# Shaping an antibody against 4-oxalocrotonate tautomerase

A tryptophan, the only aromatic residue in this story's binding site, lay in a loop of the bacterial enzyme 4-oxalocrotonate tautomerase. Around it were valines, alanines and helices rich in charge. What would an antibody Fv need to suit that surface? Every structure and outcome here was computed, and none was measured.

The target sequence: MPFVNIRIVKEVIAADPAGKKADIAKKVTAAIMDATGLSNDDVWVVFEEVNARDWYVGGTDVETLRKG

The starting antibody: VH: DVQLKQSGSSLVQPSQSLSVTCTVSGFSLTDYDVHWVRQSPGKGLEWLGVIYAGGRLRYNAAFISRLSITKDNSKSQVFFKMNSLQARDTAIYYCARESIDEFYYIRIDYWGQGTSVTVSS VL: DIQVTQTPSSLSASLGGKVTITCKTSQDIDKFLAWYQHKPGKGPRLLIHYADKLQPGIPSRFSGSGSGRDYSFSISNLEPEDIATYYCLQYYDGYTFGGGTKLEIK

Computed backbone of the complex, before any changes:
């Protein structure tokens, strides 16, 4: 049973977090079903929203990178 | 050059429908979300709805029963329709682009010139 | 729906002075708040996004601050071109404008 864990910076889904997550989950599920022949219920998608200050790239957090 | 050009001013009779066309240039509707906002003397700015780049919609709950937003990506046009207008719907209606930059800052950054709509009394 | 209460509804101030406008929200919006300037005959102009980030091209005399449910916007060294109505916009979930603040120069 495929399990997809999606960590996403909150700004990407701002103003429509529930709607955007639902749309992403639907499209990811459809892609896996198309590629594997699995049913809709076999694909599980979980979201973890992350603050930019908690997401690091090369030792620098995204909130700091955004200041530039 | 990013531009949003709206269809001209309208005089609308009560209970009739408003249609506004927003023609965009300098960007693709497949890449950017387009919002509709109005400014009325009594309530100032009100957000009405958005059509996302992918075609999904979200409406302000207060308007959802009488609002329809569609688009034609190949013509670079967004279509706004609102039914059952009343005097309180007299306002300037704007289309506007939302963008996200490389640092994920979401902004409604470019606005049309506005379409003045008067609902006759 | 997230409610936004903007105060004051109007302000009168002297050139060169400073004004402060506040927006309070019905729930924590995690700094997803913008400030707009609106003048008659023009579309709204974005000044500040993410509570305190100045939009490129906007003078530094405009500033924003706040977190949680409480946000502030200030204009220092007021100029005649600042005569406008100012709005906050929450964009955490849905989009909700504040009621606006009409700024006049006395």
């Amino acid at each position: 049973m495929p399990f997809v864990n999606i960590r996403i910076v909150k700004e990407v889904i701002a103003a429509d977090p529930a709607g955007k997550k639902a749309d992403i989950a639907k499209k990811v599920t459809a892609a896996i079903m198309d590629a594997t022949g699995l049913s809709n219920d076999d694909v599980w998608v979980v979201f973890e929203e992350v603050n930019a200050r908690d997401w690091y790239v090369g030792g620098t957090d995204v909130e700091t990178l955004r200041k530039g | 050059d990013v531009q949003l050009k709206q269809s001209g001013s309208s005089l609308v009779q009560p209970s009739q429908s408003l249609s506004v066309t927003c023609t965009v240039s300098g960007f693709s509707l497949t890449d950017y979300d387009v919002h509709w906002v109005r400014q009325s003397p009594g309530k100032g700015l009100e957000w009405l709805g958005v059509i996302y780049a992918g075609g999904r919609l979200r409406y302000n709950a207060a308007f959802i029963s009488r609002l329809s937003i569609t688009k034609d990506n190949s013509k670079s046009q967004v279509f706004f329709k609102m039914n059952s207008l009343q005097a309180r719907d007299t306002a300037i209606y704007y289309c506007a682009r939302e963008s996200i930059d490389e640092f994920y800052y979401i902004r409604i950054d470019y606005w049309g010139q506005g379409t003045s709509v008067t609902v006759s009394s | 729906d997230i409610q936004v209460t903007q105060t004051p509804s109007s302000l009168s101030a002297s050139l060169g002075g400073k004004v402060t406008i506040t927006c309070k929200t019905s729930q924590d919006i995690d700094k997803f708040l913008a400030w707009y300037q609106h003048k008659p005959g023009k579309g709204p102009r974005l000044l500040i996004h993410y509570a305190d980030k100045l939009q490129p091209g906007i003078p530094s005399r405009f500033s924003g601050s706040g977190s949680g449910r409480d946000y502030s916007f200030s204009i220092s060294n007021l100029e005649p071109e600042d005569i406008a109505t100012y709005y906050c916009l929450q964009y955490y979930d849905g989009y909700t404008f504040g009621g606006g603040t009409k700024l006049e120069i006395k």

Residues are numbered sequentially along each chain, not by an antibody convention. At each step, a script mutated the best design so far, which we will call the parent, and the two were compared.

## 1. Light-chain Y91R/D93S

We began in CDR-L3 with Y91R/D93S, and predicted binding was reduced. The pair traded a ring for a positive charge and removed a nearby acid. Neither the starting antibody nor the mutant could be placed reliably on the target, so contacts offered no explanation.

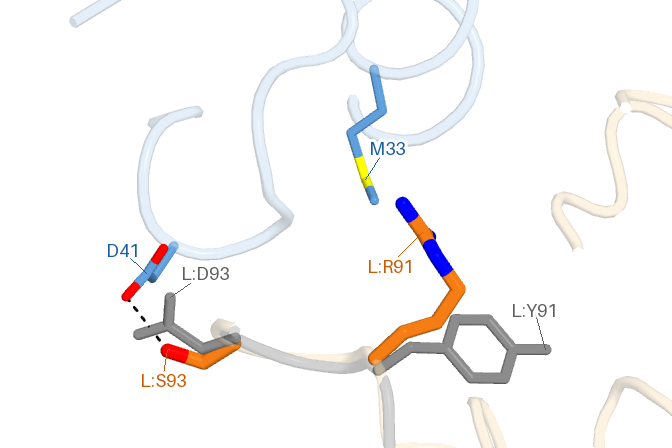
Light-chain Y91R/D93S with target M33 and D41, the old binder laid onto the new pose, with old side chains gray, new ones orange and target residues blue. Dashes in these pictures mark polar contacts in a single prediction; the description keeps to bonds found in a majority of the models.

## 2. Heavy-chain Y52F

Y52F, in CDR-H2, left predicted binding essentially unchanged. Phenylalanine kept the ring and dropped the hydroxyl. With the placement still uncertain, this said little about what the hydroxyl might do at an interface.

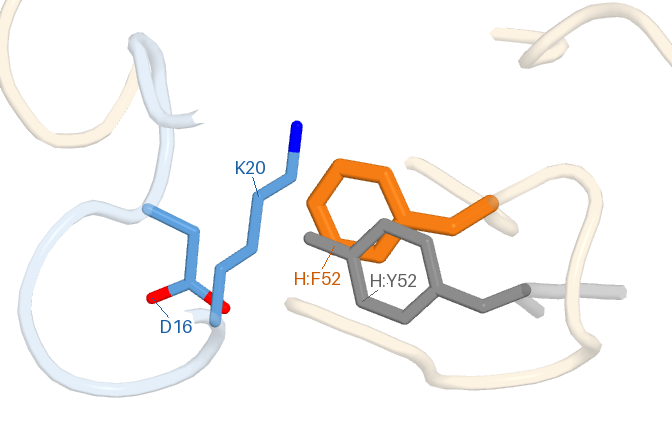
Heavy-chain Y52F with target D16 and K20.

## 3. Heavy-chain Y52N

At the same position, Y52N was expected to hurt. Asparagine is small and polar, so the two steps together hinted that the ring mattered, though no dependable structure supported the idea. The parent kept its tyrosine.

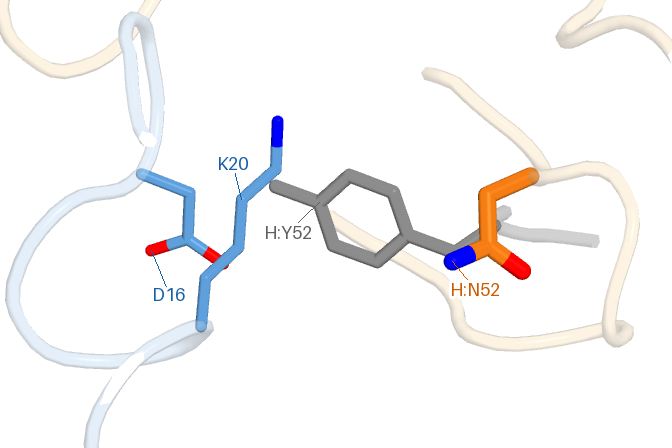
Heavy-chain Y52N with target D16 and K20.

## 4. Heavy-chain I100M

With I100M in CDR-H3, predicted binding stayed about level. One hydrophobic side chain had replaced another, the complex remained poorly defined, and the starting antibody remained the parent.

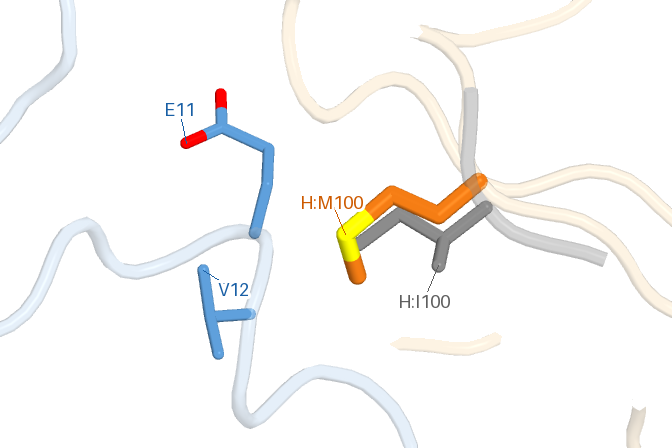
Heavy-chain I100M with target E11 and V12.

## 5. Light-chain K53F

K53F, in CDR-L2, greatly improved predicted binding. A credible complex now emerged, with the phenylalanine resting against target R66 and K67. Why might that work? A lysine here would have faced positive charges, whereas a neutral ring could lie along the carbon stems of those side chains. This design became the parent.

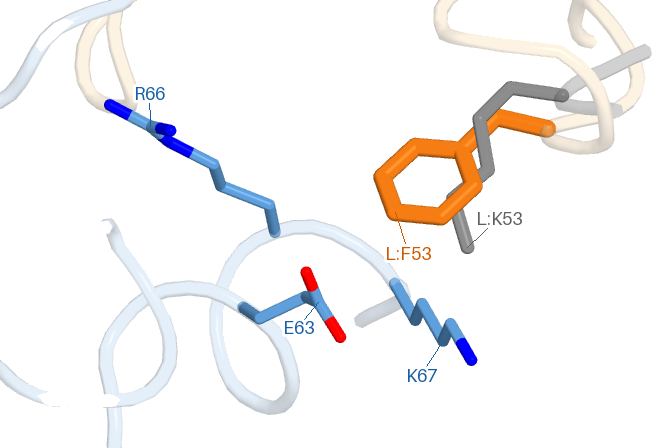
Light-chain K53F with target E63, R66 and K67.

## 6. Heavy-chain R58L/F103W/Y104F

Next came R58L in CDR-H2 with F103W/Y104F in CDR-H3, and predicted binding was improved. Leucine still touched target D16, but gave up the arginine's salt bridge to it and its hydrogen bond to the target A15 backbone.

The tryptophan kept contact with target L65 and R66, held its backbone hydrogen bond to R66, and reached V62. Heavy-chain F104 added target V9 to its contact with V12, while heavy-chain I106 gained target E11 and V12. Fuller hydrophobic contact plausibly outweighed the polar losses, although no mutation could be credited alone. All three were carried forward.

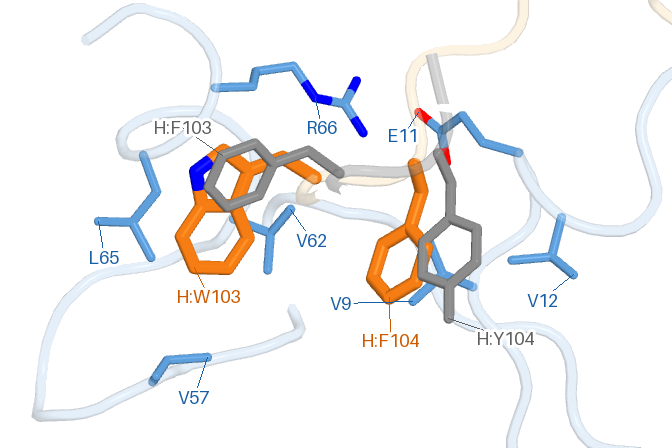
Heavy-chain F103W/Y104F with target V9, E11, V12, V57, V62, L65 and R66.

## 7. Light-chain D93Y

Predicted binding was sharply reduced by D93Y in CDR-L3. The aspartate had only grazed target A15 and P17, and the tyrosine grazed just A15. That small difference did not explain so large a loss.

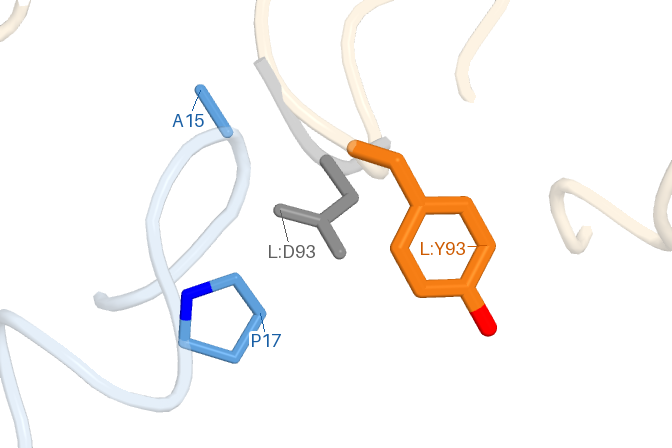
Light-chain D93Y with target A15 and P17.

## 8. Heavy-chain Y52I

Back in CDR-H2, Y52I was expected to hurt a great deal. The tyrosine had lain against target D16 and K20 and hydrogen-bonded to D16; isoleucine made no lasting contact. Recall that phenylalanine was tolerated and asparagine was not, albeit in uncertain structures. An aromatic ring's shape and reach would account for all three results.

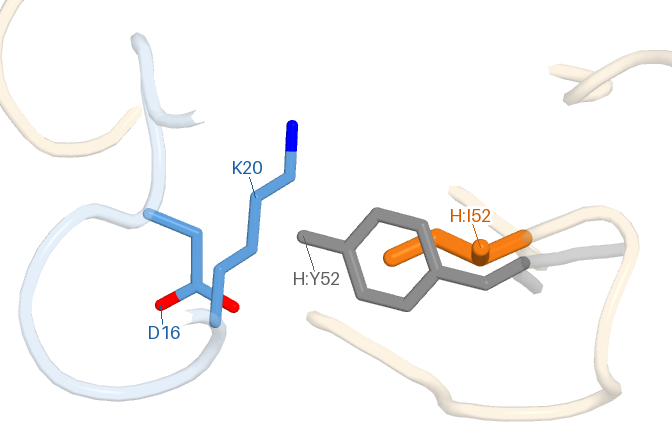
Heavy-chain Y52I with target D16 and K20.

## 9. Heavy-chain W103Y/I106Y and light-chain F32K

Combining W103Y/I106Y in CDR-H3 with F32K in CDR-L1 reduced predicted binding. Heavy-chain Y106 gained hydrogen bonds to target K20 and the V12 backbone. Light-chain K32 formed a salt bridge with target E11, and heavy-chain D101 formed one with target R66.

But heavy-chain Y103 lacked the backbone hydrogen bond to target R66, heavy-chain F104 left target V9, and light-chain D30 lost its salt bridge to target K10. The new polar bonds apparently could not compensate, perhaps because such groups must first shed water.

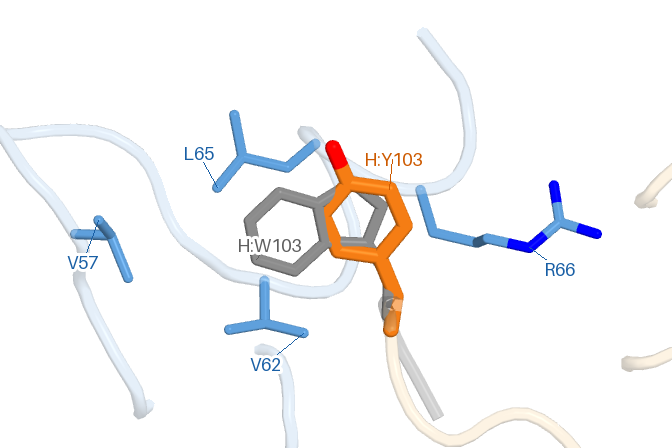
Heavy-chain W103Y with target V57, V62, L65 and R66.

## 10. Light-chain F32R/F53E

F32R/F53E put charges into CDR-L1 and CDR-L2, and predicted binding was greatly reduced. The arginine formed a salt bridge with target E11 but lost the ring's contact with K10. The glutamate, despite its complementary charge, only skimmed target R66 and K67. Heavy-chain W103 also lost its backbone bond to target R66. Rings seemed to suit these surfaces better, though the two effects could not be separated.

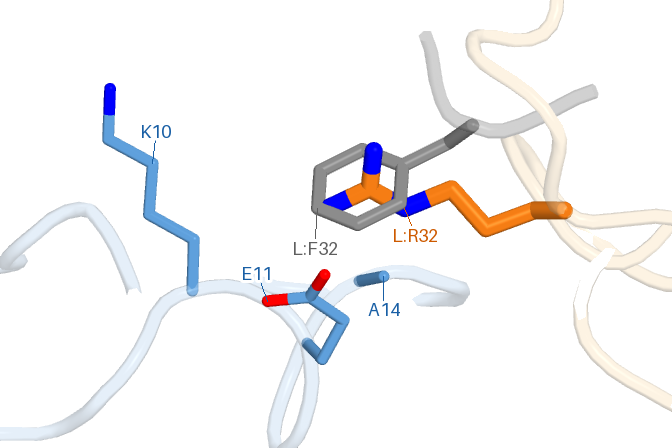
Light-chain F32R with target K10, E11 and A14.

## 11. Light-chain G94Y

G94Y, in CDR-L3, left predicted binding about the same. Tyrosine preserved the glycine's backbone-to-backbone hydrogen bond with target A15, and its ring found no partner. Elsewhere, light-chain K31 gained a salt bridge to target E63 while heavy-chain F104 lost target V9. The parent kept its glycine.

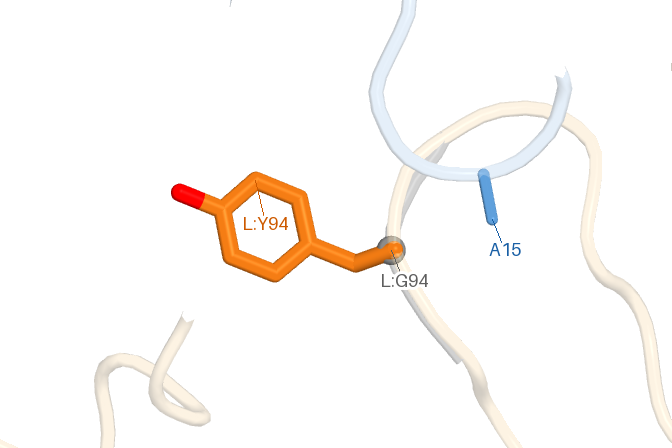
Light-chain G94Y with target A15.

## 12. Heavy-chain R56P and light-chain Y50N/Y92N

R56P in CDR-H2, joined by Y50N in CDR-L2 and Y92N in CDR-L3, was expected to hurt badly. The arginine had made salt bridges with target D16 and D23. Light-chain Y50 had hydrogen-bonded to target E63, and light-chain Y92 to target A15, backbone to backbone. The mutant could no longer be placed with confidence, and any of the three changes might have been responsible.

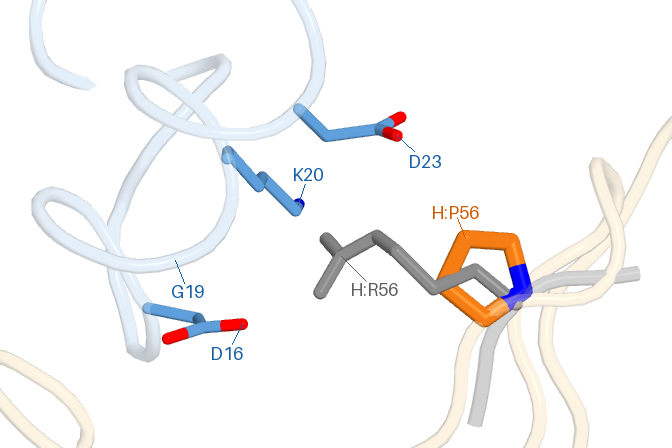
Heavy-chain R56P with target D16, G19, K20 and D23.

## 13. Light-chain D30Y

With D30Y in CDR-L1, predicted binding was heavily reduced. A salt bridge to target K10 became a simple contact with the ring. Farther away, heavy-chain W103 lost its backbone bond to target R66, and heavy-chain I106 left target V12. The cost may therefore have come from a wider shift as well as the missing charge.

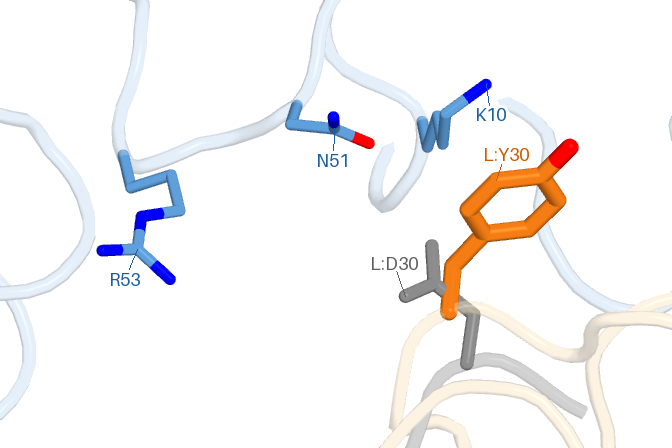
Light-chain D30Y with target K10, N51 and R53.

## 14. Light-chain F32G/Y50N

Shrinking rings in CDR-L1 and CDR-L2 through F32G/Y50N reduced predicted binding by a wide margin. Glycine kept none of the phenylalanine's contact with target K10 and E11. Asparagine, probably too short, lost the hydrogen bond to target E63. Again the backbone bond between heavy-chain W103 and target R66 disappeared.

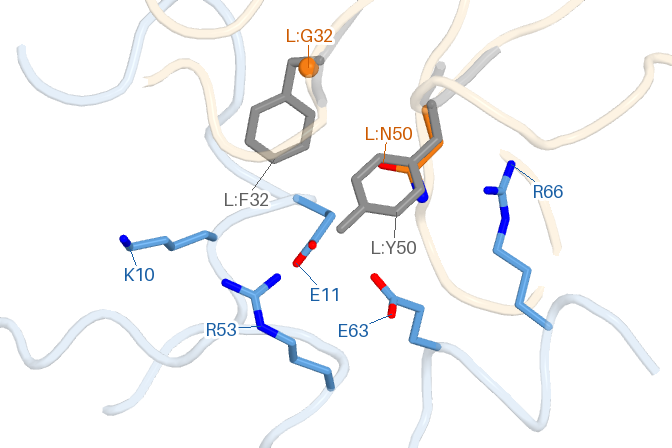
Light-chain F32G/Y50N with target K10, E11, R53, E63 and R66.

## 15. Heavy-chain R56L/Y105F

R56L in CDR-H2, paired with Y105F in CDR-H3, improved predicted binding. Leucine surrendered the salt bridges to target D16 and D23, but settled against A22, D23 and K26, with a backbone hydrogen bond to D23. Heavy-chain F105 touched target R66, as the tyrosine had. Heavy-chain Y52 reached target D23, and heavy-chain T30 gained a backbone bond to target K27.

The light chain meanwhile lost its salt bridge to target K10 and its hydrogen bond to E63, so neither was indispensable. A closer fit along the target helix probably paid for them, though neither mutation was tested alone. This became the parent.

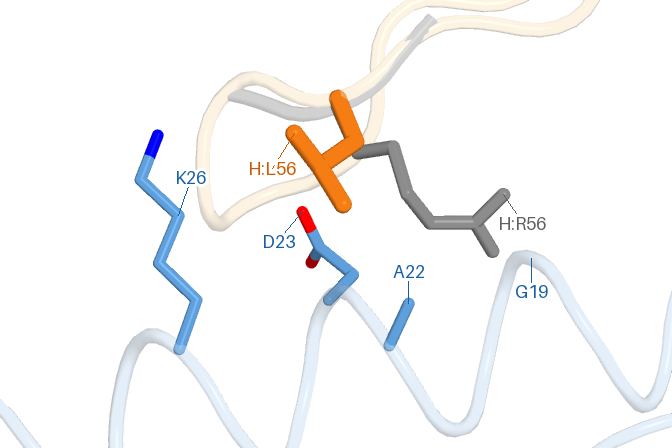
Heavy-chain R56L with target G19, A22, D23 and K26, the old binder laid onto the new pose.

## 16. Light-chain Y92R

Y92R, in CDR-L3, was expected to hurt severely. The tyrosine had only brushed target A15, yet with arginine no reliable placement remained, as in step 12, which also removed this ring. The contacts did not explain it; perhaps the tyrosine supported the loop's shape.

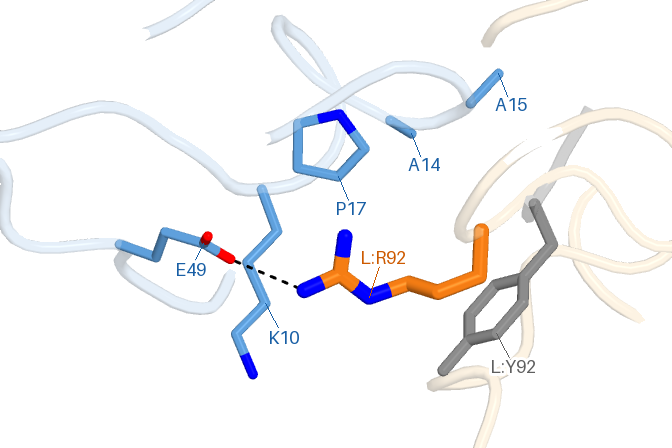
Light-chain Y92R with target K10, A14, A15, P17 and E49.

## 17. Light-chain F32Y

In CDR-L1, F32Y improved predicted binding. Both rings lay against target E11 and A14, and light-chain F53 regained target K67. No new hydrogen bond explained the gain. A hydroxyl may simply have suited these polar surroundings while preserving the ring that lysine, arginine and glycine lacked. The mutation was carried forward.

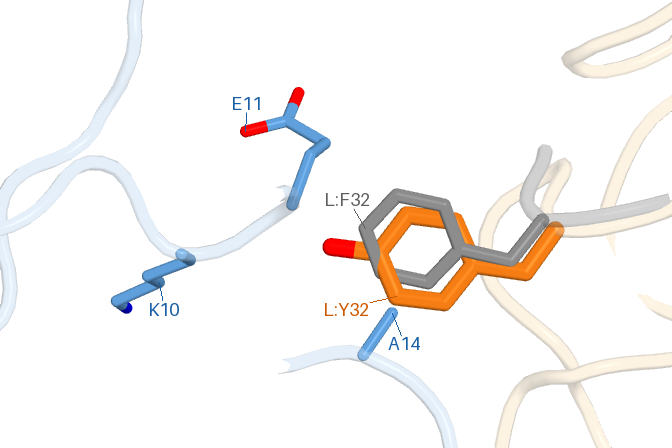
Light-chain F32Y with target K10, E11 and A14.

## 18. Light-chain G94E

Predicted binding was strongly reduced by G94E in CDR-L3. The backbone bond to target A15 survived, but heavy-chain I106 and light-chain Y91 both lost target A14. Since tyrosine had been tolerated in an earlier parent, charge seemed a likelier cause than bulk, possibly through repulsion from target D16.

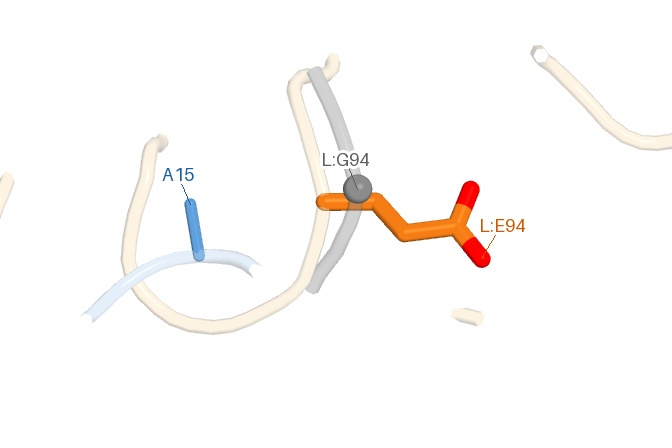
Light-chain G94E with target A15.

## What this target wanted

The best design came from step 17. It carried heavy-chain R56L/R58L/F103W/Y104F/Y105F and light-chain F32Y/K53F, with a confidently modelled interface and predicted binding greatly improved over the start.

Its sequence: VH: DVQLKQSGSSLVQPSQSLSVTCTVSGFSLTDYDVHWVRQSPGKGLEWLGVIYAGGLLLYNAAFISRLSITKDNSKSQVFFKMNSLQARDTAIYYCARESIDEWFFIRIDYWGQGTSVTVSS VL: DIQVTQTPSSLSASLGGKVTITCKTSQDIDKYLAWYQHKPGKGPRLLIHYADFLQPGIPSRFSGSGSGRDYSFSISNLEPEDIATYYCLQYYDGYTFGGGTKLEIK

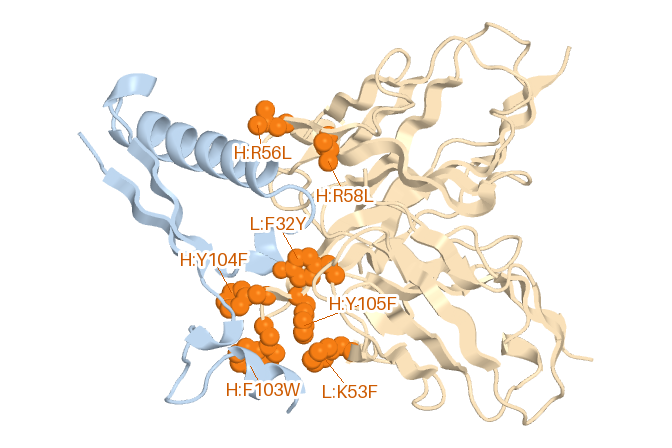
The whole final complex, with the target pale blue, the binder pale orange and side chains that differ from the start as orange spheres.

The predictions favored hydrophobic CDR-H3 side chains over the target's nonpolar patch. Heavy-chain W103 covered target V62 and L65 and bonded to R66 through its backbone. Heavy-chain F104 met target V9, V12, V62 and our opening tryptophan, W55, while heavy-chain I100 and I106 also touched target V12.

Against the charged helices, they largely favored neutral side chains: light-chain F53 on target R66 and K67, light-chain Y32 on target E11, an aromatic at heavy-chain 52 by target D16 and K20, and heavy-chain L56 by target D23 and K26. The single mutations supported the rings most firmly, while the leucines and CDR-H3 changes arrived in groups. Backbone hydrogen bonds tied CDR-H2 to target D23 and CDR-L3 to target A15, and heavy-chain E98 formed a salt bridge with target K20.

The predictions argued against replacing light-chain Y92, putting tyrosine at light-chain 30 or 93, or placing an acid at light-chain 94. Above all, they favored keeping well-seated rings over trading them for charges, even where a salt bridge was on offer.